# Fitting a minibinder to terephthalate 1,2-dioxygenase

The surface this minibinder covers, on terephthalate 1,2-dioxygenase from Alphaproteobacteria, is a helical stretch flanked by loops, where charged and nonpolar side chains lie close together. All structures and outcomes here are computed predictions, plausible but untested by experiment.

Target sequence: MDVETTFKVQDLLARYIQALDHDRLEDWPDFFTDSCRYLVTTADNLAQGMPIGMIYATSRAMLRDRVRSLRDANVYEAQRYRHMIAPPVIERGEGGIVRAQTSFMVVRIMHTGETMMFVTGRYDDRILLDDADTPRFVEKTVVLDSRQIDTLLAIPI

Starting binder, 94 residues: GKTITKTIKIPVSDKDEKDHIDSALNNGIIIALKILQENGFDPTKFTIKSEDGKGEPKFDKDKGIYVSPSLENLTVTSKDKDGNTLEVKIEFEI

Predicted complex (target, then binder):
Amino acid sequence: MDVETTFKVQDLLARYIQALDHDRLEDWPDFFTDSCRYLVTTADNLAQGMPIGMIYATSRAMLRDRVRSLRDANVYEAQRYRHMIAPPVIERGEGGIVRAQTSFMVVRIMHTGETMMFVTGRYDDRILLDDADTPRFVEKTVVLDSRQIDTLLAIPI
Amino acid sequence: GKTITKTIKIPVSDKDEKDHIDSALNNGIIIALKILQENGFDPTKFTIKSEDGKGEPKFDKDKGIYVSPSLENLTVTSKDKDGNTLEVKIEFEI
């Protein structure tokens, strides 16, 4: 994988997690193409072909609707998150698409000040690289390592 | 037991598209369940009622999401171990 492609993918991922960790959720939909797919699932559910209904969206407009829903409900006020990611493994796909698999962990900072391990997983991403435009996710699948079915993830990960 | 009611507003960016309707429905339900959890209620123990009784959501196992014949405002209700009740009213905005 050439250096320029690797840098573009790493830069996209870094800006993505920074936006989430800094509570810039209004920026989140703009990391995706207009027609896209965003899914949060578990390794067990993915192996069984069963999506989890935490967040599932097929367009940027739906991602914007989710952000508005979260803001109007004021769900995020009690907790903060911090993402840590490993360098992505990148493979060339079709039609200007690259596939990236990125390991991550997220810690949760409670209102009380406690920092706790929250979740680990991987991103399975399809990223559109375009010479004339910033790279964007066509698809992001967030695969959680543990059975987090009883943990409600209302926010984007 | 004490009853607390919270209201959330859920946008629907395109009421004529089934995918957007399904997305809004599930946004409302998931956020309501999160509110239950953050207030000390069990998010697996709840009831959902539609405003007019015509659009009560059902979980579609094949799609892995809630679906409804129509997009009506909803109330998600739960009771905790001490007999307190939390009602989360979901208002969909077109």

The binder's first helix runs from target Met62 across to target Val75 and Leu152, while its first strand rests on the helical stretch. Each round makes substitutions in the incumbent, the best binder so far, and is judged against it.

## The first strand, first helix and periphery

Round 1. What follows from P11L in the first strand and I35Q in the first helix?

Result: The pair is predicted to be damaging. Pro11 lies against target Asp65, Arg68 and Ser69, whereas leucine keeps only Arg68. Polar Gln35 merely grazes target Val75, which isoleucine covers. Either loss of packing could be responsible.

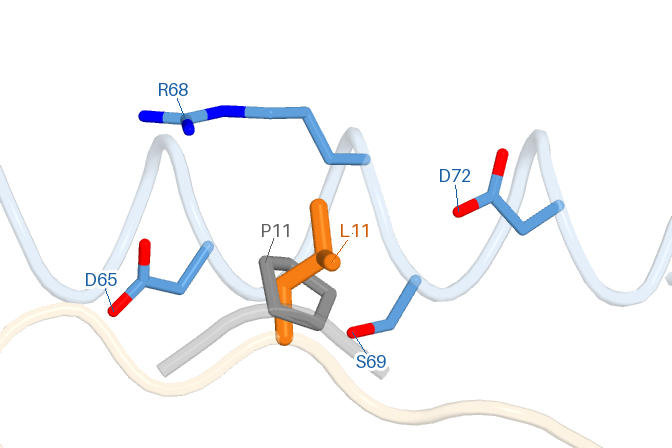
P11L near target Asp65, Arg68 and Ser69, with the old side chain gray, the new one orange and target residues blue. These views use one predicted model apiece and draw its polar contacts as dashes; the text goes by what most predictions agree on, which may be fewer bonds.

Round 2. How do I8A and I10S in the strand fare alongside D19E and K34E in the helix?

Result: They are predicted to be damaging. The shortened strand residues let go of target Ala73 and Ser69, and Glu19 leaves target Met62. Position 34 moves its hydrogen bond from the backbone of target Leu152 to that of Ala154. The binder shifts, and new bonds to target Asp65 apparently fail to compensate.

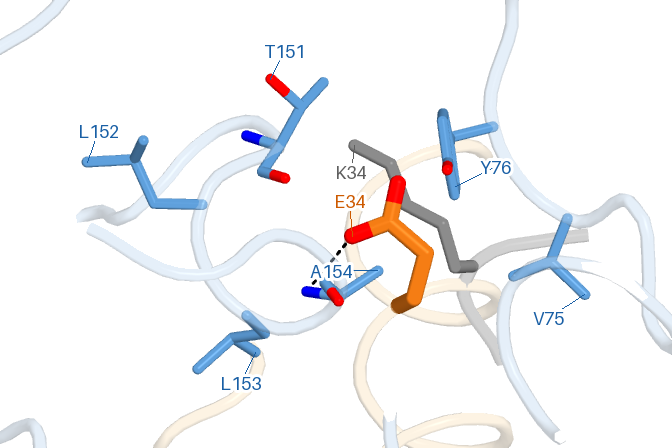
K34E beside target Val75, Thr151, Leu152 and Ala154.

Round 3. Does E38Q, removing a charge from the helix, matter?

Result: It is predicted to be tolerated, with no real gain, and is not kept. Unlike glutamate, Gln38 hydrogen-bonds to the backbone of target Tyr76, and binder Lys34 gains a salt bridge to target Glu77. Such polar contacts may only repay the cost of displacing water.

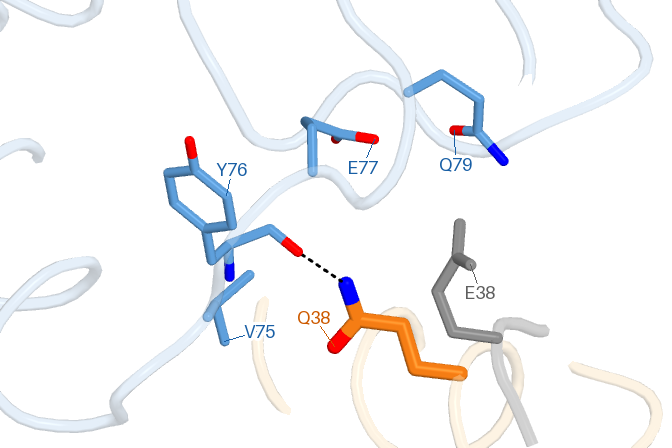
E38Q with target Val75, Tyr76 and Glu77.

Round 4. What about the same exchange in the sixth strand, E93Q?

Result: This is predicted to be neutral, so the incumbent stays. Neither side chain holds a lasting contact with the target, which probably explains the indifference.

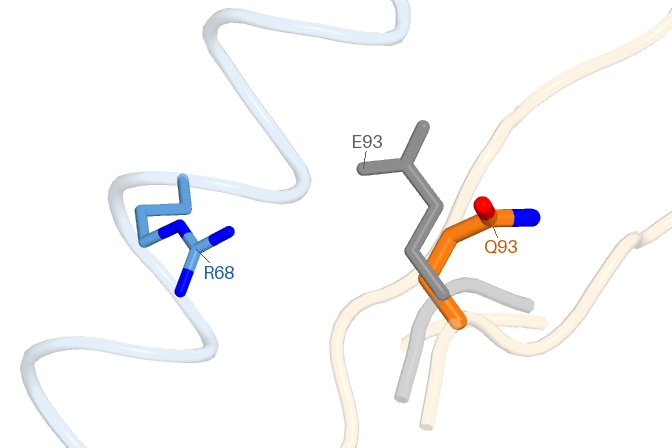
E93Q and target Arg68.

## Along the first helix

Round 5. What happens when P11S in the strand joins D19Y, N27W and Q37L in the helix?

Result: The set is predicted to be severely damaging. The variant cannot be placed reliably on the target, so its contacts are unknown. Bulky tryptophan may disrupt the hydrogen bond from binder Asn27 to target Arg66, but the other substitutions also alter interface residues.

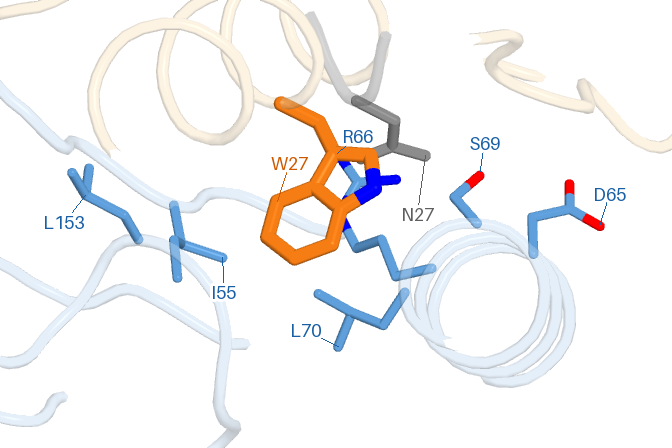
N27W amid target Ile55, Arg66, Ser69 and Leu70.

Round 6. How does the helix respond to D22Y and L25I?

Result: The pair is predicted to be advantageous and enters the incumbent. Neither position steadily touches the target before or after, so direct contacts do not explain the gain. An effect on the helix's own packing is conceivable.

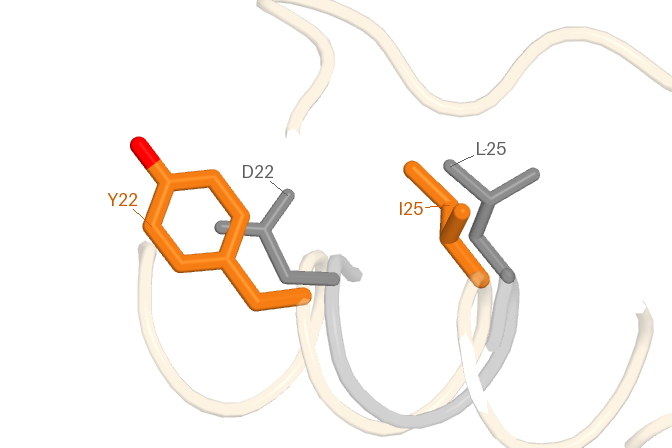
D22Y and L25I, with no target residue near enough to draw.

Round 7. Where do S23A, N27D, K34R and E38V, all in this helix, lead?

Result: Together they are predicted to be highly damaging. Ala23 loosens its contact with target Met62, although other changes look attractive: Asp27 forms a salt bridge with target Arg66, Arg34 bonds to the backbone of target Leu152, and Val38 removes a negative charge near target Glu77. The contacts single out no culprit.

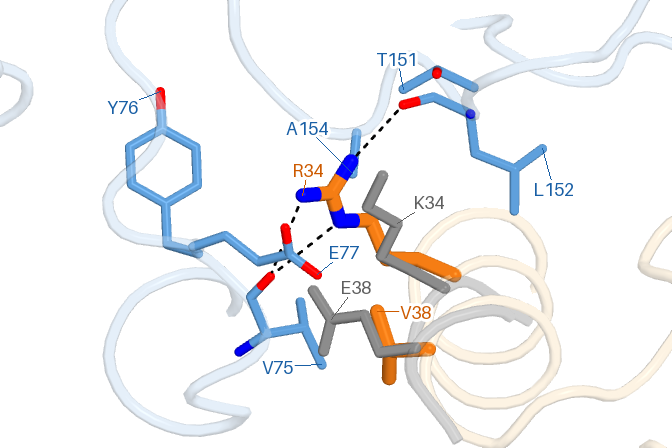
K34R and E38V near target Val75, Glu77 and Leu152.

Round 8. Suppose S13N, in the loop before the helix, accompanies D19L, S23I and N27L?

Result: A strongly damaging effect is predicted, and no dependable binding arrangement emerges. In the incumbent, Ser13, Asp19 and Asn27 hydrogen-bond to target Asp65, Thr58 and Arg66, respectively. Leucine side chains cannot make such bonds, which may help to position the helix.

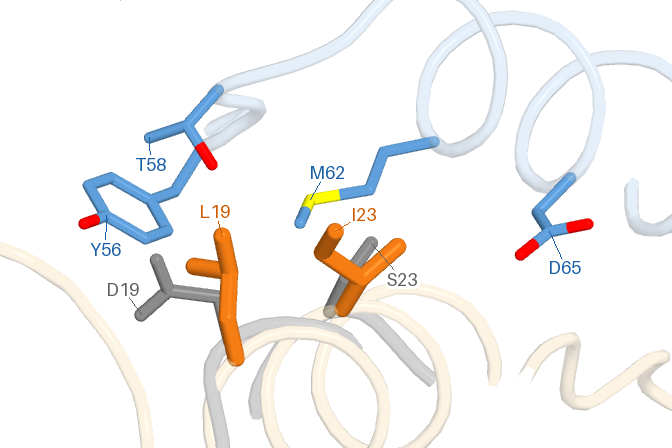
D19L and S23I, overlaid on the incumbent's pose, near target Tyr56, Thr58 and Met62.

Round 9. What comes of P11E, D19V and S23F, with P43K in the loop after the helix?

Result: This combination is predicted to be very damaging. Glu11 pairs with target Arg68 but sits near the like charge of target Asp65. Val19 gives up a hydrogen bond to target Thr58, while Lys43 gains one to the backbone of target Asp150. Phe23 presses against target Arg66, and binder Asn27 loses its packing there, suggesting crowding.

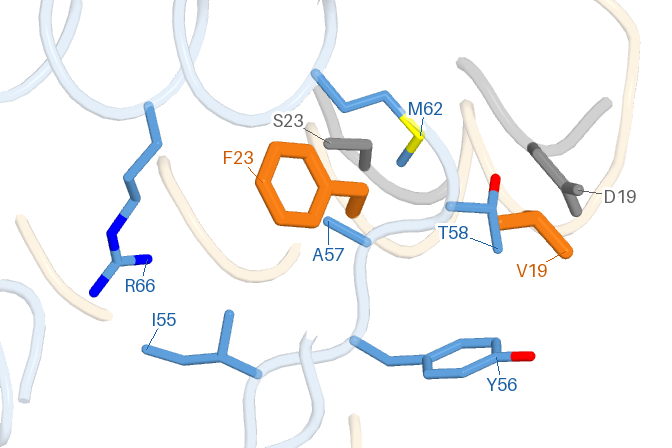
S23F and D19V by target Tyr56, Thr58, Met62 and Arg66.

## The target's helical stretch and flanking loops

Round 10. How does a larger strand residue, I10W, fare alone?

Result: It is predicted to be severely damaging. Ile10 only brushes target Ser69, while tryptophan lies across target Asp65, Arg66 and Ser69. The binder shifts, and its His20, Asn27 and Ile31 each lose packing. The ring seems to win its contacts at the helix's expense.

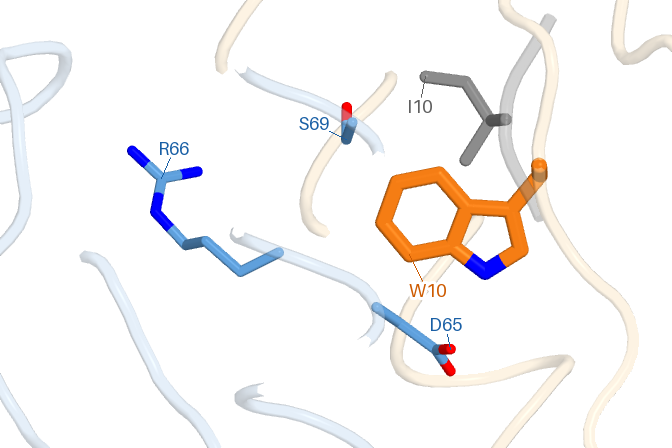
I10W against target Asp65, Arg66 and Ser69.

Round 11. What does Q37K do near the end of the helix?

Result: The substitution is predicted to be damaging. Gln37 hydrogen-bonds to target Thr151 and rests against it, whereas lysine leans on target Leu152. The lost amide contact plausibly outweighs the new packing.

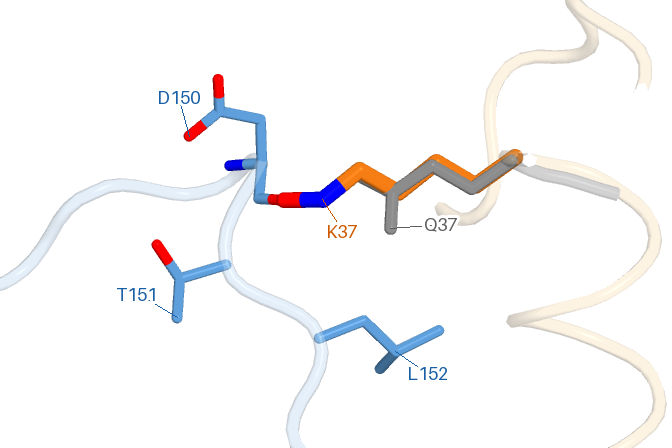
Q37K beside target Asp150, Thr151 and Leu152.

Round 12. And if K34Q and E38Q replace opposite charges on the helix with amides?

Result: The prediction is that this is damaging. Gln38 hydrogen-bonds to target Glu77, but Gln34 loses lysine's bond to target Thr151 and only skims the surface. Since E38Q alone is tolerated in an earlier incumbent, suspicion falls on K34Q.

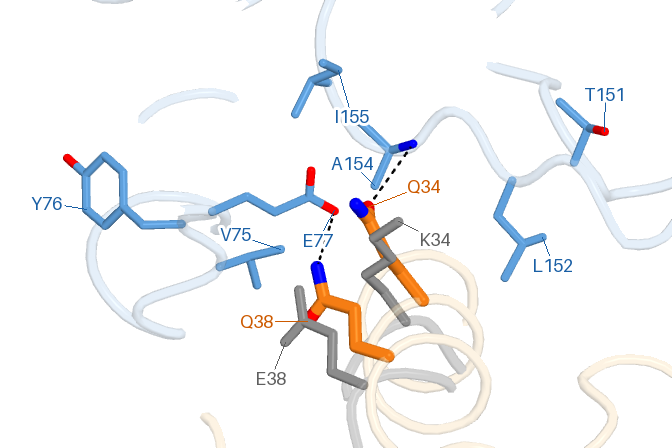
K34Q and E38Q near target Val75, Glu77 and Thr151.

Round 13. What is the effect of an acid in mid-helix, N27E?

Result: It is predicted to be strongly damaging. Glu27 forms a salt bridge with target Arg66 and a hydrogen bond with target Ser69, but the binder moves and its Ile31 loses target Ser69 and Leu70. The added length or charge may not fit where neutral asparagine does.

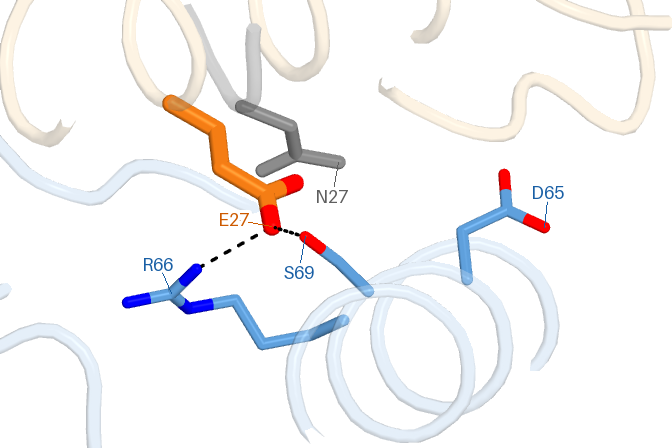
N27E with target Asp65, Arg66 and Ser69.

Round 14. How does a larger ring in the third strand, F59W, fare?

Result: It is predicted to be advantageous and is carried forward. Phe59 has no stable target contact, but tryptophan reaches target Met54, and binder Ile30 gains packing on target Met54 and Leu152. Flexible, nonpolar methionine suits an aromatic face, so a broader hydrophobic patch is the likely benefit.

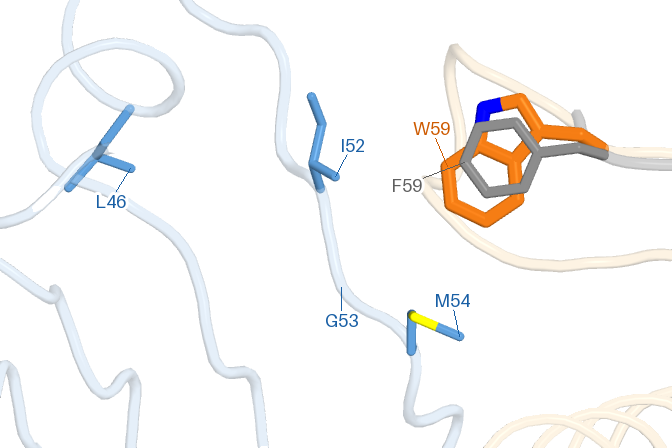
F59W near target Ile52, Gly53 and Met54.

Round 15. What about N27D alone, which adds charge without adding length?

Result: This is predicted to be highly damaging. Asp27 makes a salt bridge with target Arg66, yet binder Lys34 and Gln37 lose hydrogen bonds to target Thr151. Both acids fare poorly, so length cannot be the whole explanation. Partly burying a charge here may cost more than the salt bridge returns.

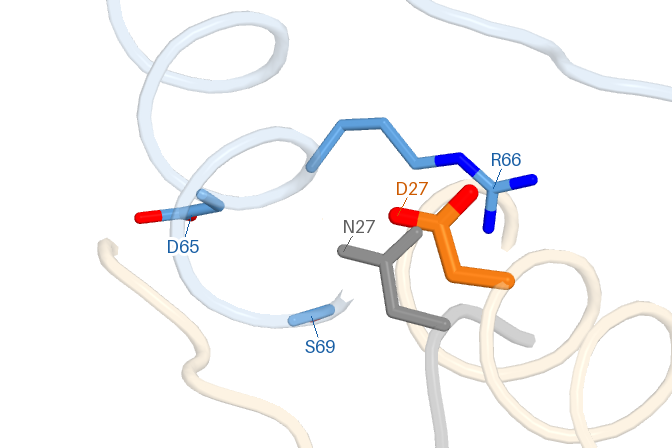
N27D beside target Asp65, Arg66 and Ser69.

Round 16. What do H20Y and Q37K in the helix bring, together with G55N and I94N in loops?

Result: The set is predicted to be advantageous and becomes the incumbent. Tyr20 keeps histidine's contact with target Met62, adds target Ala61 and hydrogen-bonds to target Ser59. Lys37 loses glutamine's hydrogen bonds, and neither new asparagine steadily touches the target. With Q37K damaging on its own earlier, H20Y is a plausible contributor, but no variant isolates it.

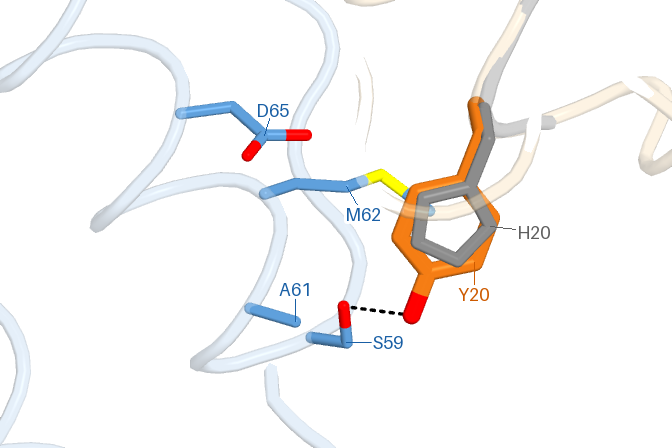
H20Y among target Ser59, Ala61 and Met62.

## The whole interface

The best design carries H20Y, D22Y, L25I, Q37K, G55N, F59W and I94N. Together they are predicted to be highly advantageous over the start, with a confidently modelled interface.

Final binder: GKTITKTIKIPVSDKDEKDYIYSAINNGIIIALKILKENGFDPTKFTIKSEDGKNEPKWDKDKGIYVSPSLENLTVTSKDKDGNTLEVKIEFEN

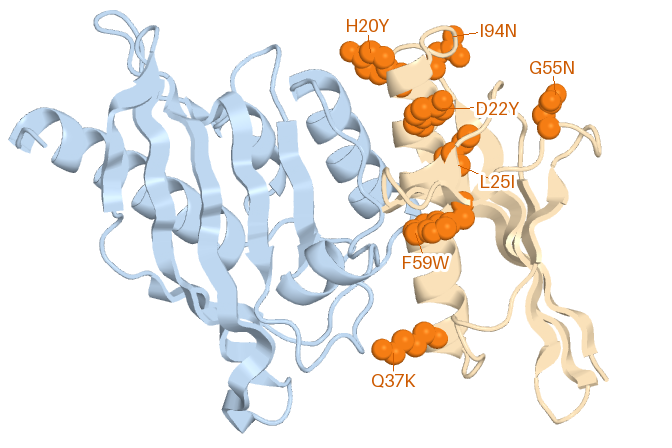
The final complex, with the target pale blue, the binder pale orange and side chains that differ from the start as orange spheres.

The predictions favor a polar center, with neutral Asn27 on target Arg66, small Ser13 on target Asp65, and Asp19 and Ser23 hydrogen-bonding to target Tyr56. Around it they favor aromatic and aliphatic packing: Trp59 and Ile30 on target Met54, Tyr20 on target Met62, and Ile31 on target Leu70. In this design Tyr22 also reaches target Tyr56, and positive Lys34 pairs with target Glu77. Moderately sized, nonpolar Ile8, Ile10 and Pro11 seat the first strand.

They disfavor an acid at binder position 27 and tryptophan at position 10. Less certainly, because the substitutions come in groups, they also disfavor trimming the strand's isoleucines, replacing Lys34, or making positions 19, 23 and 27 hydrophobic. On this surface, a new contact appears most useful when it leaves the central packing in place.